Interface substitutions in a minibinder against a putative pre-16S rRNA nuclease

The surface covered by the binder combined two parts of the target, a putative pre-16S rRNA nuclease from Chloroflexota. One was a stretch of strand and loop bearing phenylalanine and proline side chains, and the other was a proline- and histidine-containing loop with the helices beside it. Variants of a 93-residue minibinder were compared at this surface. No experimental data were involved, and every structure and outcome was a computational prediction.

Target sequence: MNQMSKSIIALDVGTKRIGIAISDTSQNFAFPRGSIERKNCINSIISLANTEDVEMILVGMPYLPSGEIGTQAKDIEQFTQELSENINIQIKTVDERMSTKEAIKKSEELPHVSKKIRRDKGALDSYAATVILQNYLDHIKS

Starting binder sequence: DTEAARKRRREIAAEVTEIVEKESDWVKEAASDPSAVELAVEYSEDEKTVTLTVSYSVSGKSLSVRFSVPVDPTAILSAQVFLVNARRWLRAQ

Here is the predicted structure of the unmutated complex.
């Protein structure tokens, strides 16, 4: 049936940094791909997406607990619009109201990582993006 | 490419290799036949890219998952995630 031969990236967009994750080309598994500064990030994202032959970019949306759009979600909507104006790759938003908490909890399941990831904000951001992407990949396979 | 950058990459590479080697048995036990599992860590000629591969050979078929990332501090986290993903993949085989 549909064979997915391209990668998906996910972005965990913060005020200062963006965590990045990428899937394998069969879209089964998500992996951390680092973090970048939020400032002037668009060209870096474009370069990554082109180099890795990416078919879609996921952006986590931190809705309020109520599900309403707060200030942070509005900032990310504006970021998403700016990115879409500079790239021809599909951009999709996904609900990630609790992504940081989930990332910390899931990081405890990784070998040899517990102390370092909690103290490295870039690593934590990248792992949060990984959790976002893996949840999406698991969902579309179900 | 500075000498400091090369030294840092080699330190990161050593840690990635150590993590994969140390957890090799833990990954392989997820397979029905652990002896049929191979884990590989390979570096590009310029030492700037690491490729992680898990392979499983049964009944004349060899299946694998591979993942390549830059050799930078994120590669350590990527190796840890790869090990978890490799176990999941092996259980599905």

In the starting model, the binder's second helix supplied most of the interface. Its Thr74, Ser78, Phe82, Asn85 and Trp89 lay along the target segment from Phe29 to Gly34, while its Leu77 and Val81 each spanned target Pro32 and Tyr127. Binder Gln80 and Leu83 joined the first helix in covering the target loop at Pro111 and His112, and the third strand contributed Phe67 and Pro70. This design was the initial running best, and each variant was made from the running best of the time and compared with it.

The first variant combined p.Gln80Met and p.Leu83Ile in the second helix, and the predicted effect was strongly negative. Gln80 had rested against target Leu110 and Pro111 and hydrogen-bonded to the backbone of Pro111 and His112, while Leu83 had also touched Pro111. The variant could not be placed reliably on the target. Methionine cannot reproduce an amide's hydrogen bonding, and isoleucine branches closer to the helix backbone, so either change may have disturbed the fit against the loop.

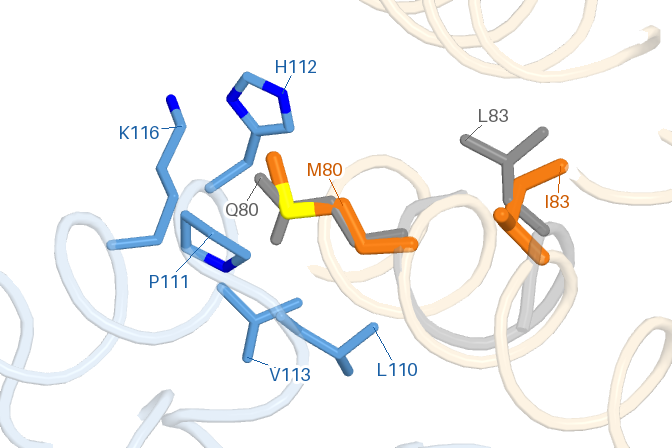
Binder p.Gln80Met and p.Leu83Ile beside target Leu110, Pro111 and His112, with old side chains in gray, new ones in orange and target residues in blue. Each close-up shows one of several predicted models, with close polar atoms joined by dashes; some don't hold up in repeat predictions, and the text doesn't count them.

Pairing p.Glu23Asp in the first helix with p.Ser78His in the second had a large negative predicted effect. Glu23 had contacted target Pro111 and hydrogen-bonded to His112, and Ser78 had sat against target Pro32, bonding to its backbone. No dependable binding geometry emerged. Aspartate may have been too short to reach His112, or histidine too bulky for the space at Pro32.

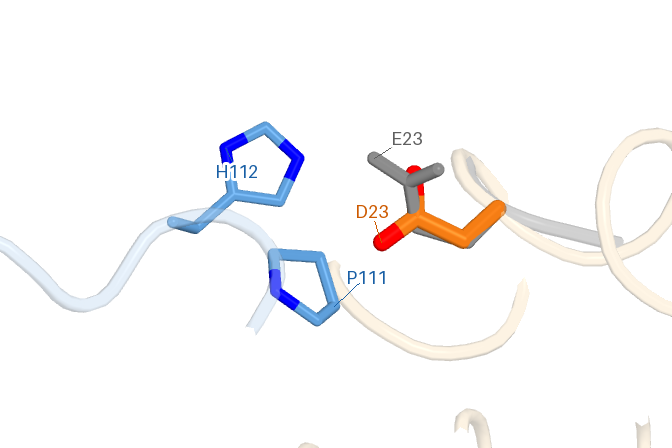
Binder p.Glu23Asp near target Pro111 and His112, with the variant superimposed on the earlier design's pose.

For p.Lys22Leu with p.Thr74Ala, the prediction was sharply negative. Lys22, in the first helix, had leaned on target His112, and Thr74, in the second, had covered target Pro32, Arg33 and Gly34. The modelled complex was too uncertain to show new contacts. Alanine would offer less surface to that strand, and leucine lacks the reach and charge of lysine, but their effects were not separated.

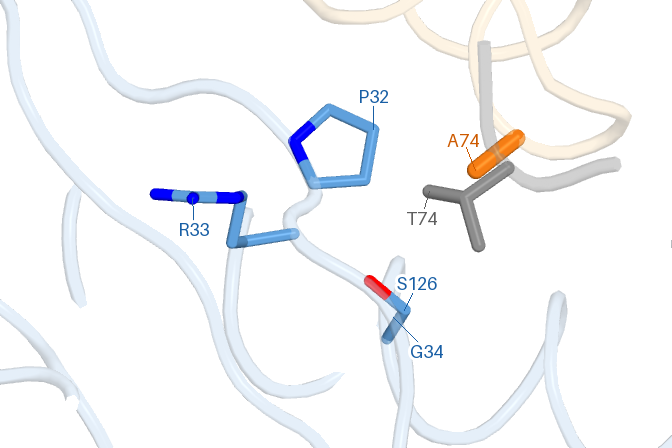
Binder p.Thr74Ala with target Pro32, Arg33, Gly34 and Ser126.

The second-helix substitutions p.Leu77His and p.Ser78Ala together gave a strongly negative predicted effect. Leu77 had nestled among target Pro32, Ile117, Ala123 and Tyr127. Histidine kept all but Pro32 and added hydrogen bonds to Tyr127 and the Ile117 backbone, while Ala78 still touched Pro32 without serine's hydrogen bond. Elsewhere, binder Lys22 parted from target His112 and binder Gln80 from target Pro111. The new hydrogen bonds apparently did not offset these losses, perhaps because a polar ring was a poor match for a largely nonpolar pocket.

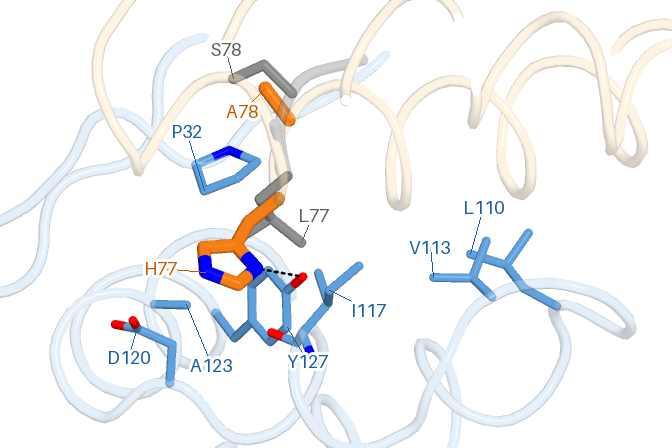
Binder p.Leu77His and p.Ser78Ala among target Pro32, Ile117, Ala123 and Tyr127.

With p.Ser78Trp and p.Trp89Leu, the predicted effect was negative by a wide margin. Ser78 had lain close to target Pro32, and Trp89, farther along the same helix, had met target Phe29. The variant had no trustworthy placement. A large indole may have crowded Pro32, and leucine would have given up an aromatic contact with Phe29.

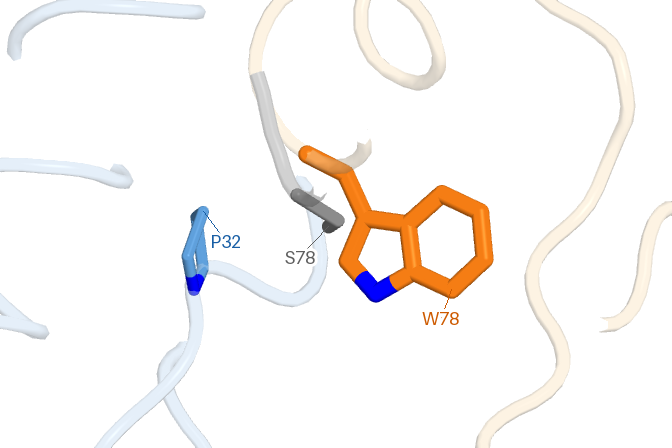
Binder p.Ser78Trp next to target Pro32.

A variant carrying p.Leu77Ile and p.Asn85Leu produced a strongly negative prediction. Leu77 had occupied the pocket between target Pro32 and Tyr127, while Asn85 had touched target Phe29 and hydrogen-bonded to the backbone of target Ala30. New contacts could not be assigned with confidence. A leucine side chain cannot form that bond, and isoleucine, although nonpolar, may have had an unsuitable shape for the pocket.

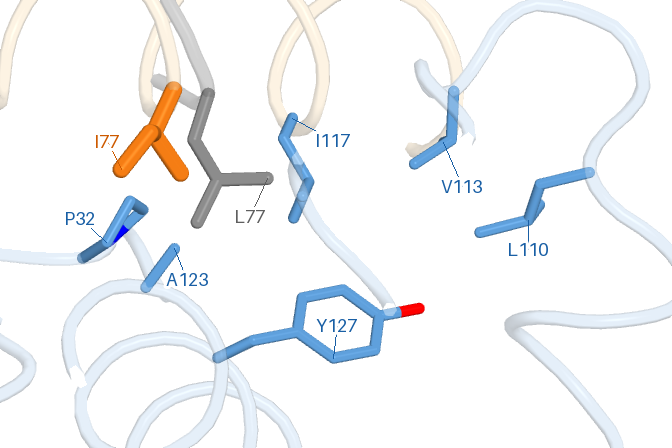
Binder p.Leu77Ile amid target Pro32, Ile117, Ala123 and Tyr127.

When p.Leu77Lys was combined with p.Val81Glu, the predicted effect was heavily negative. Both original side chains had pressed against target Pro32 and Tyr127, with Val81 also reaching target Phe31. No credible complex was obtained. Burying charged groups on this nonpolar surface would probably strip them of water without supplying suitable partners.

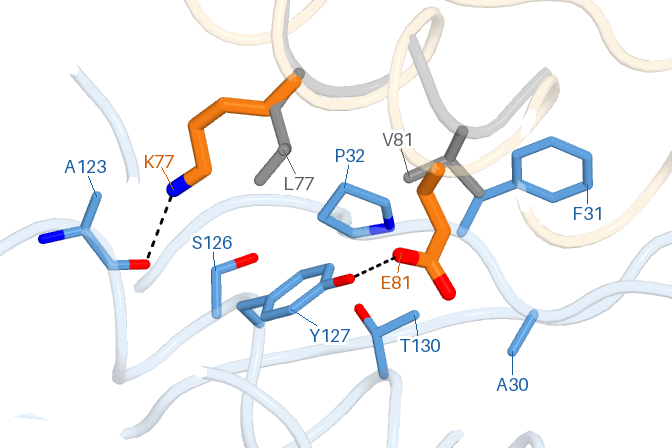
Binder p.Leu77Lys and p.Val81Glu with target Phe31, Pro32, Ala123 and Tyr127.

On its own, p.Leu77Phe had a large negative predicted effect. Where leucine had fitted among target Pro32, Ile117, Ala123 and Tyr127, phenylalanine left the binder without a reliable position. This single substitution showed that hydrophobicity was not sufficient here, plausibly because the larger, rigid ring did not fit the pocket. The starting design was still the running best.

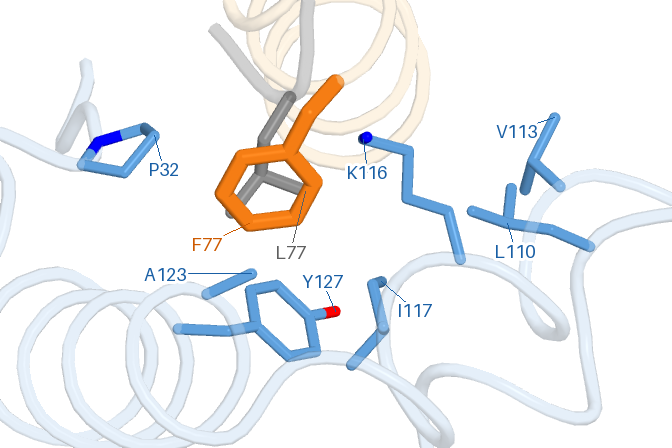
Binder p.Leu77Phe beside target Pro32, Leu110, Ile117, Ala123 and Tyr127.

The next variant joined p.Tyr43Arg in the first strand with p.Ser78Ala, and its predicted effect was positive. Neither tyrosine nor arginine at position 43 made a persistent contact with the target. Ala78 stayed against target Pro32 but lacked the backbone hydrogen bond, and binder Gln80 lost its packing against target Pro111, so the contacts did not explain the gain. Alanine's preference for helices or an indirect effect of arginine may have contributed. The result also suggested that histidine had been the main liability in the earlier pairing of p.Leu77His with p.Ser78Ala. Arg43 and Ala78 were carried forward in the new running best.

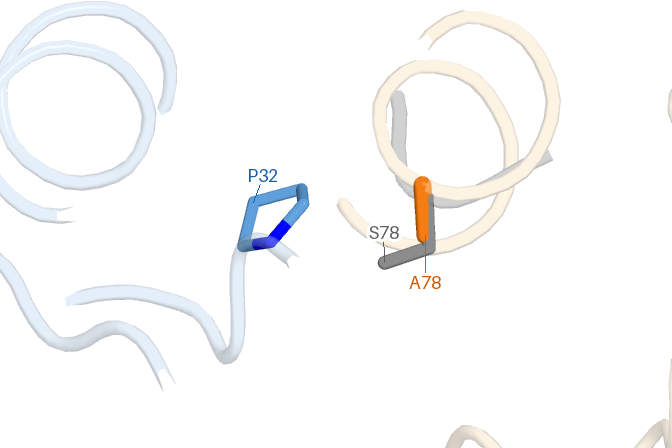
Binder p.Ser78Ala beside target Pro32.

Introducing p.Phe67Val in the third strand and p.Leu83Asp in the second helix led to a strongly negative prediction. Phe67 had covered target Ile22 and Phe31, whereas valine reached only Phe31, and Asp83 did not maintain leucine's contact with target Pro111. Binder Val65 and Ile76 gained contacts with target Asp24 and Ile117, respectively, but binder Ile19, Glu23 and Val81 lost theirs with target His112, Pro111 and Phe31. Reduced nonpolar coverage of the strands, the loop or both may have been responsible.

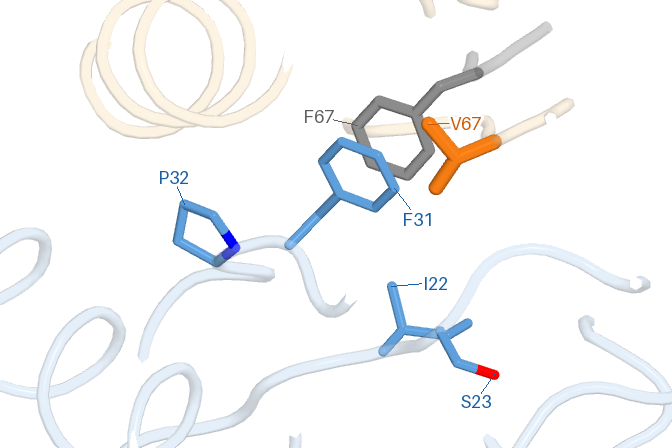
Binder p.Phe67Val with target Ile22, Ser23, Phe31 and Pro32.

The predicted effect of p.Pro70Trp with p.Leu77Ser was also strongly negative. In the running best, Pro70 had rested on target Arg33, and Leu77 on target Pro32, Ala123 and Tyr127. The variant's orientation on the target was uncertain. Serine would probably leave the pocket underfilled, and replacing proline with tryptophan could alter the third strand's shape or crowd Arg33.

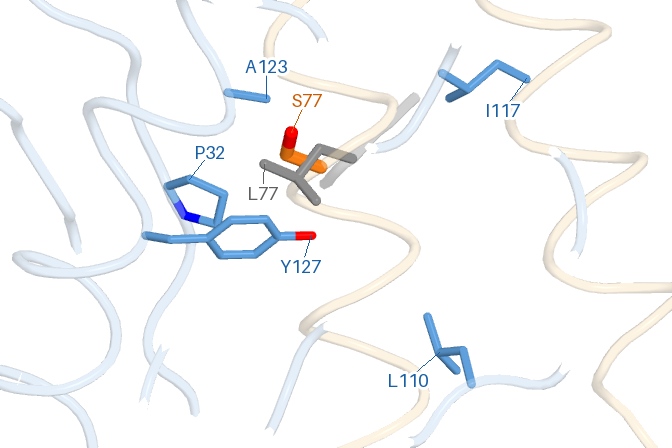
Binder p.Leu77Ser among target Pro32, Ala123 and Tyr127.

Together, p.Asn85Gln and p.Trp89Phe in the second helix had a positive predicted effect. Gln85 retained the contacts that asparagine had made with target Phe29 and Phe31, along with the hydrogen bond to the Ala30 backbone, and added a hydrogen bond to target Gln134. Phe89 lay against Phe29 as tryptophan had. Glutamine's extra reach offered a plausible explanation, with the smaller ring at position 89 apparently sufficient, although neither substitution was tested alone. Both entered the running best.

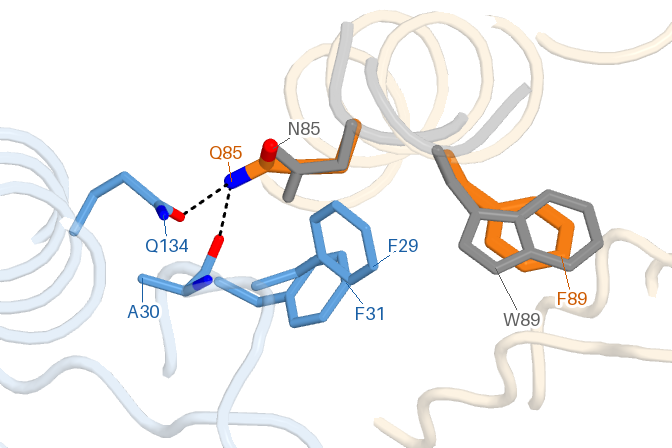
Binder p.Asn85Gln and p.Trp89Phe with target Phe29, Ala30, Phe31 and Gln134.

For the single substitution p.Phe67Lys, the prediction was positive. Phenylalanine had contacted target Ile22 and Phe31. Lysine gave up Ile22, kept Phe31, touched target Asp24 and formed a salt bridge with target Glu52, although it came near the like charge of target Arg33. Binder Leu52, Val54 and Val65 also gained contacts with target Phe31, Phe29 and Asp24, respectively. Against this, binder Trp26 left target Pro111, binder Val81 left Phe31, and binder Gln85 lost its bond to target Ala30. Lysine probably suited this border between nonpolar and acidic surface because it has both a hydrocarbon stem and a charged tip. This variant became the running best.

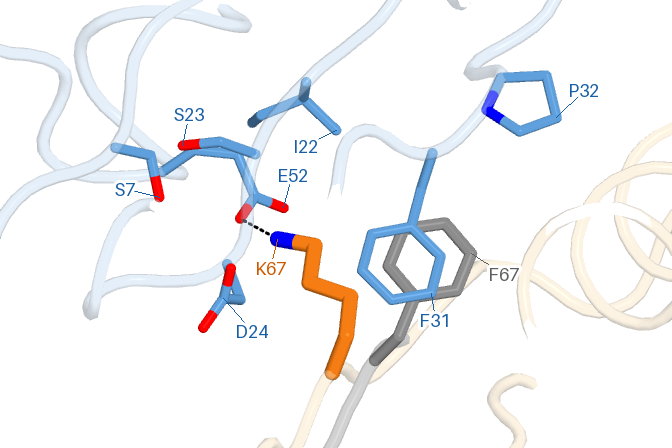
Binder p.Phe67Lys near target Ile22, Asp24, Phe31 and Glu52.

Combining p.Pro70Gln with p.Leu77Asn gave a large negative predicted effect. Pro70 had lain against target Arg33, and Leu77 between target Pro32, Ala123 and Tyr127, but no reliable arrangement was found for the variant. Asparagine is close to leucine in size but would put a polar amide in the pocket, and glutamine may have loosened a backbone that proline had restrained. The running best was unchanged.

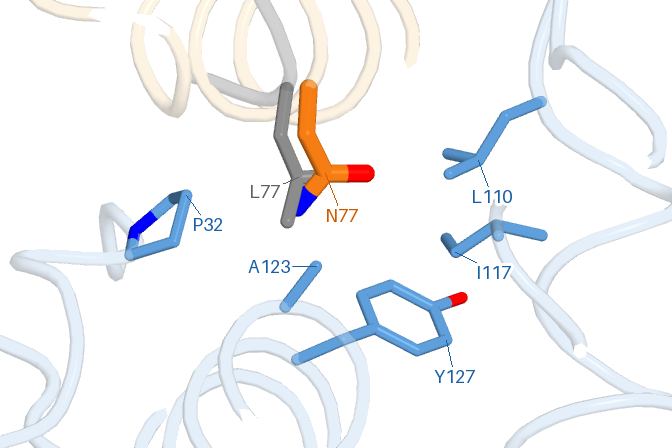
Binder p.Leu77Asn among target Pro32, Ala123 and Tyr127, with the variant superimposed on the earlier design's pose.

In the first helix, p.Ile19Val had a negative predicted effect. Both isoleucine and valine touched target His112, but contacts shifted elsewhere: those that binder Leu52, Val54 and Val65 had gained with p.Phe67Lys disappeared, and those that binder Trp26, Val81 and Gln85 had lost returned. The shorter side chain may have changed how the binder sat, although the local contact did not account for the result. Ile19 was retained.

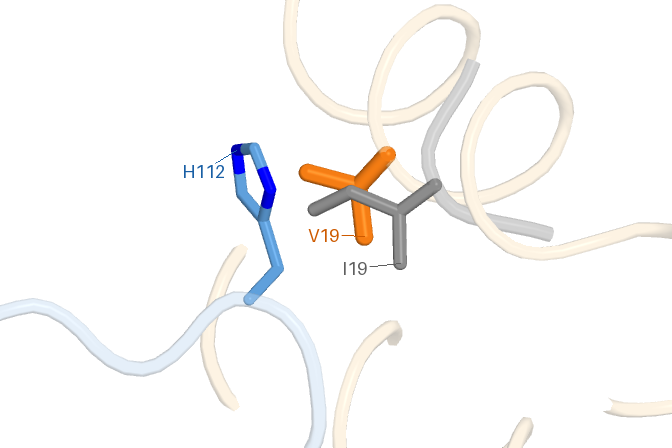
Binder p.Ile19Val next to target His112.

With p.Phe89Leu in the second helix, the prediction was strongly negative. Leucine still met target Phe29, and binder Trp26 regained target Pro111, but binder Leu52, Val54 and Val65 lost their contacts with target Phe31, Phe29 and Asp24. A flat aromatic ring, whether from phenylalanine or tryptophan, may have matched Phe29 better than a branched aliphatic chain. The substitution was not carried forward.

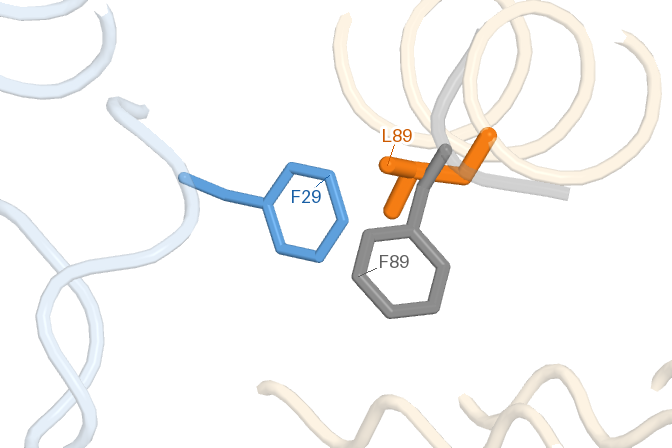
Binder p.Phe89Leu against target Phe29.

The best design overall carried p.Tyr43Arg, p.Phe67Lys, p.Ser78Ala, p.Asn85Gln and p.Trp89Phe. Their combined predicted effect relative to the starting design was strongly positive, and the interface was modelled with confidence.

Final binder sequence: DTEAARKRRREIAAEVTEIVEKESDWVKEAASDPSAVELAVERSEDEKTVTLTVSYSVSGKSLSVRKSVPVDPTAILAAQVFLVQARRFLRAQ

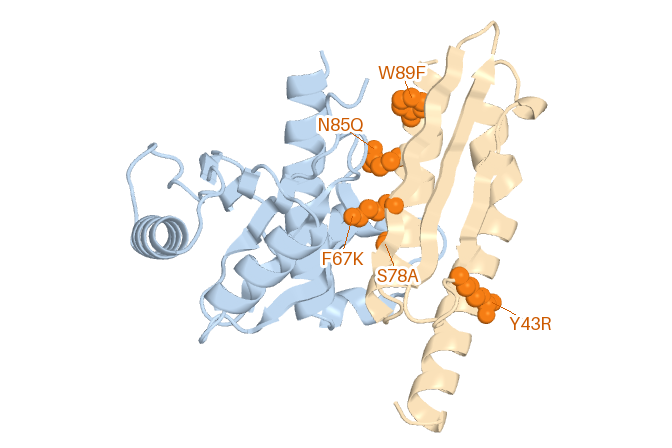
The whole final complex, with the target in pale blue, the binder in pale orange and the side chains that differ from the start as orange spheres.

Overall, the predictions favored a binder whose second helix fitted closely around target Pro32 and Tyr127. Leucine was preferred at binder position 77, where every variant with an aromatic, polar, charged or differently branched replacement fared far worse, although only phenylalanine was tested alone. Paired substitutions pointed to threonine at binder position 74, a small residue at 78 and nonpolar valine at 81. Around target Phe29 and Phe31, the favored binder side chains were an aromatic ring at 89, a glutamine at 85 able to reach target Gln134, and a lysine at 67 able to pair with target Glu52.

At the target's Pro111 and His112 loop, the predictions favored keeping binder Ile19 and, on the weaker evidence of paired substitutions, Lys22, Leu83 and the hydrogen-bonding Glu23 and Gln80. The changes to avoid were bulk at binder position 78, charge or polarity in the pocket occupied by Leu77, loss of the ring at 89, and shorter side chains or fewer hydrogen-bonding groups against the loop.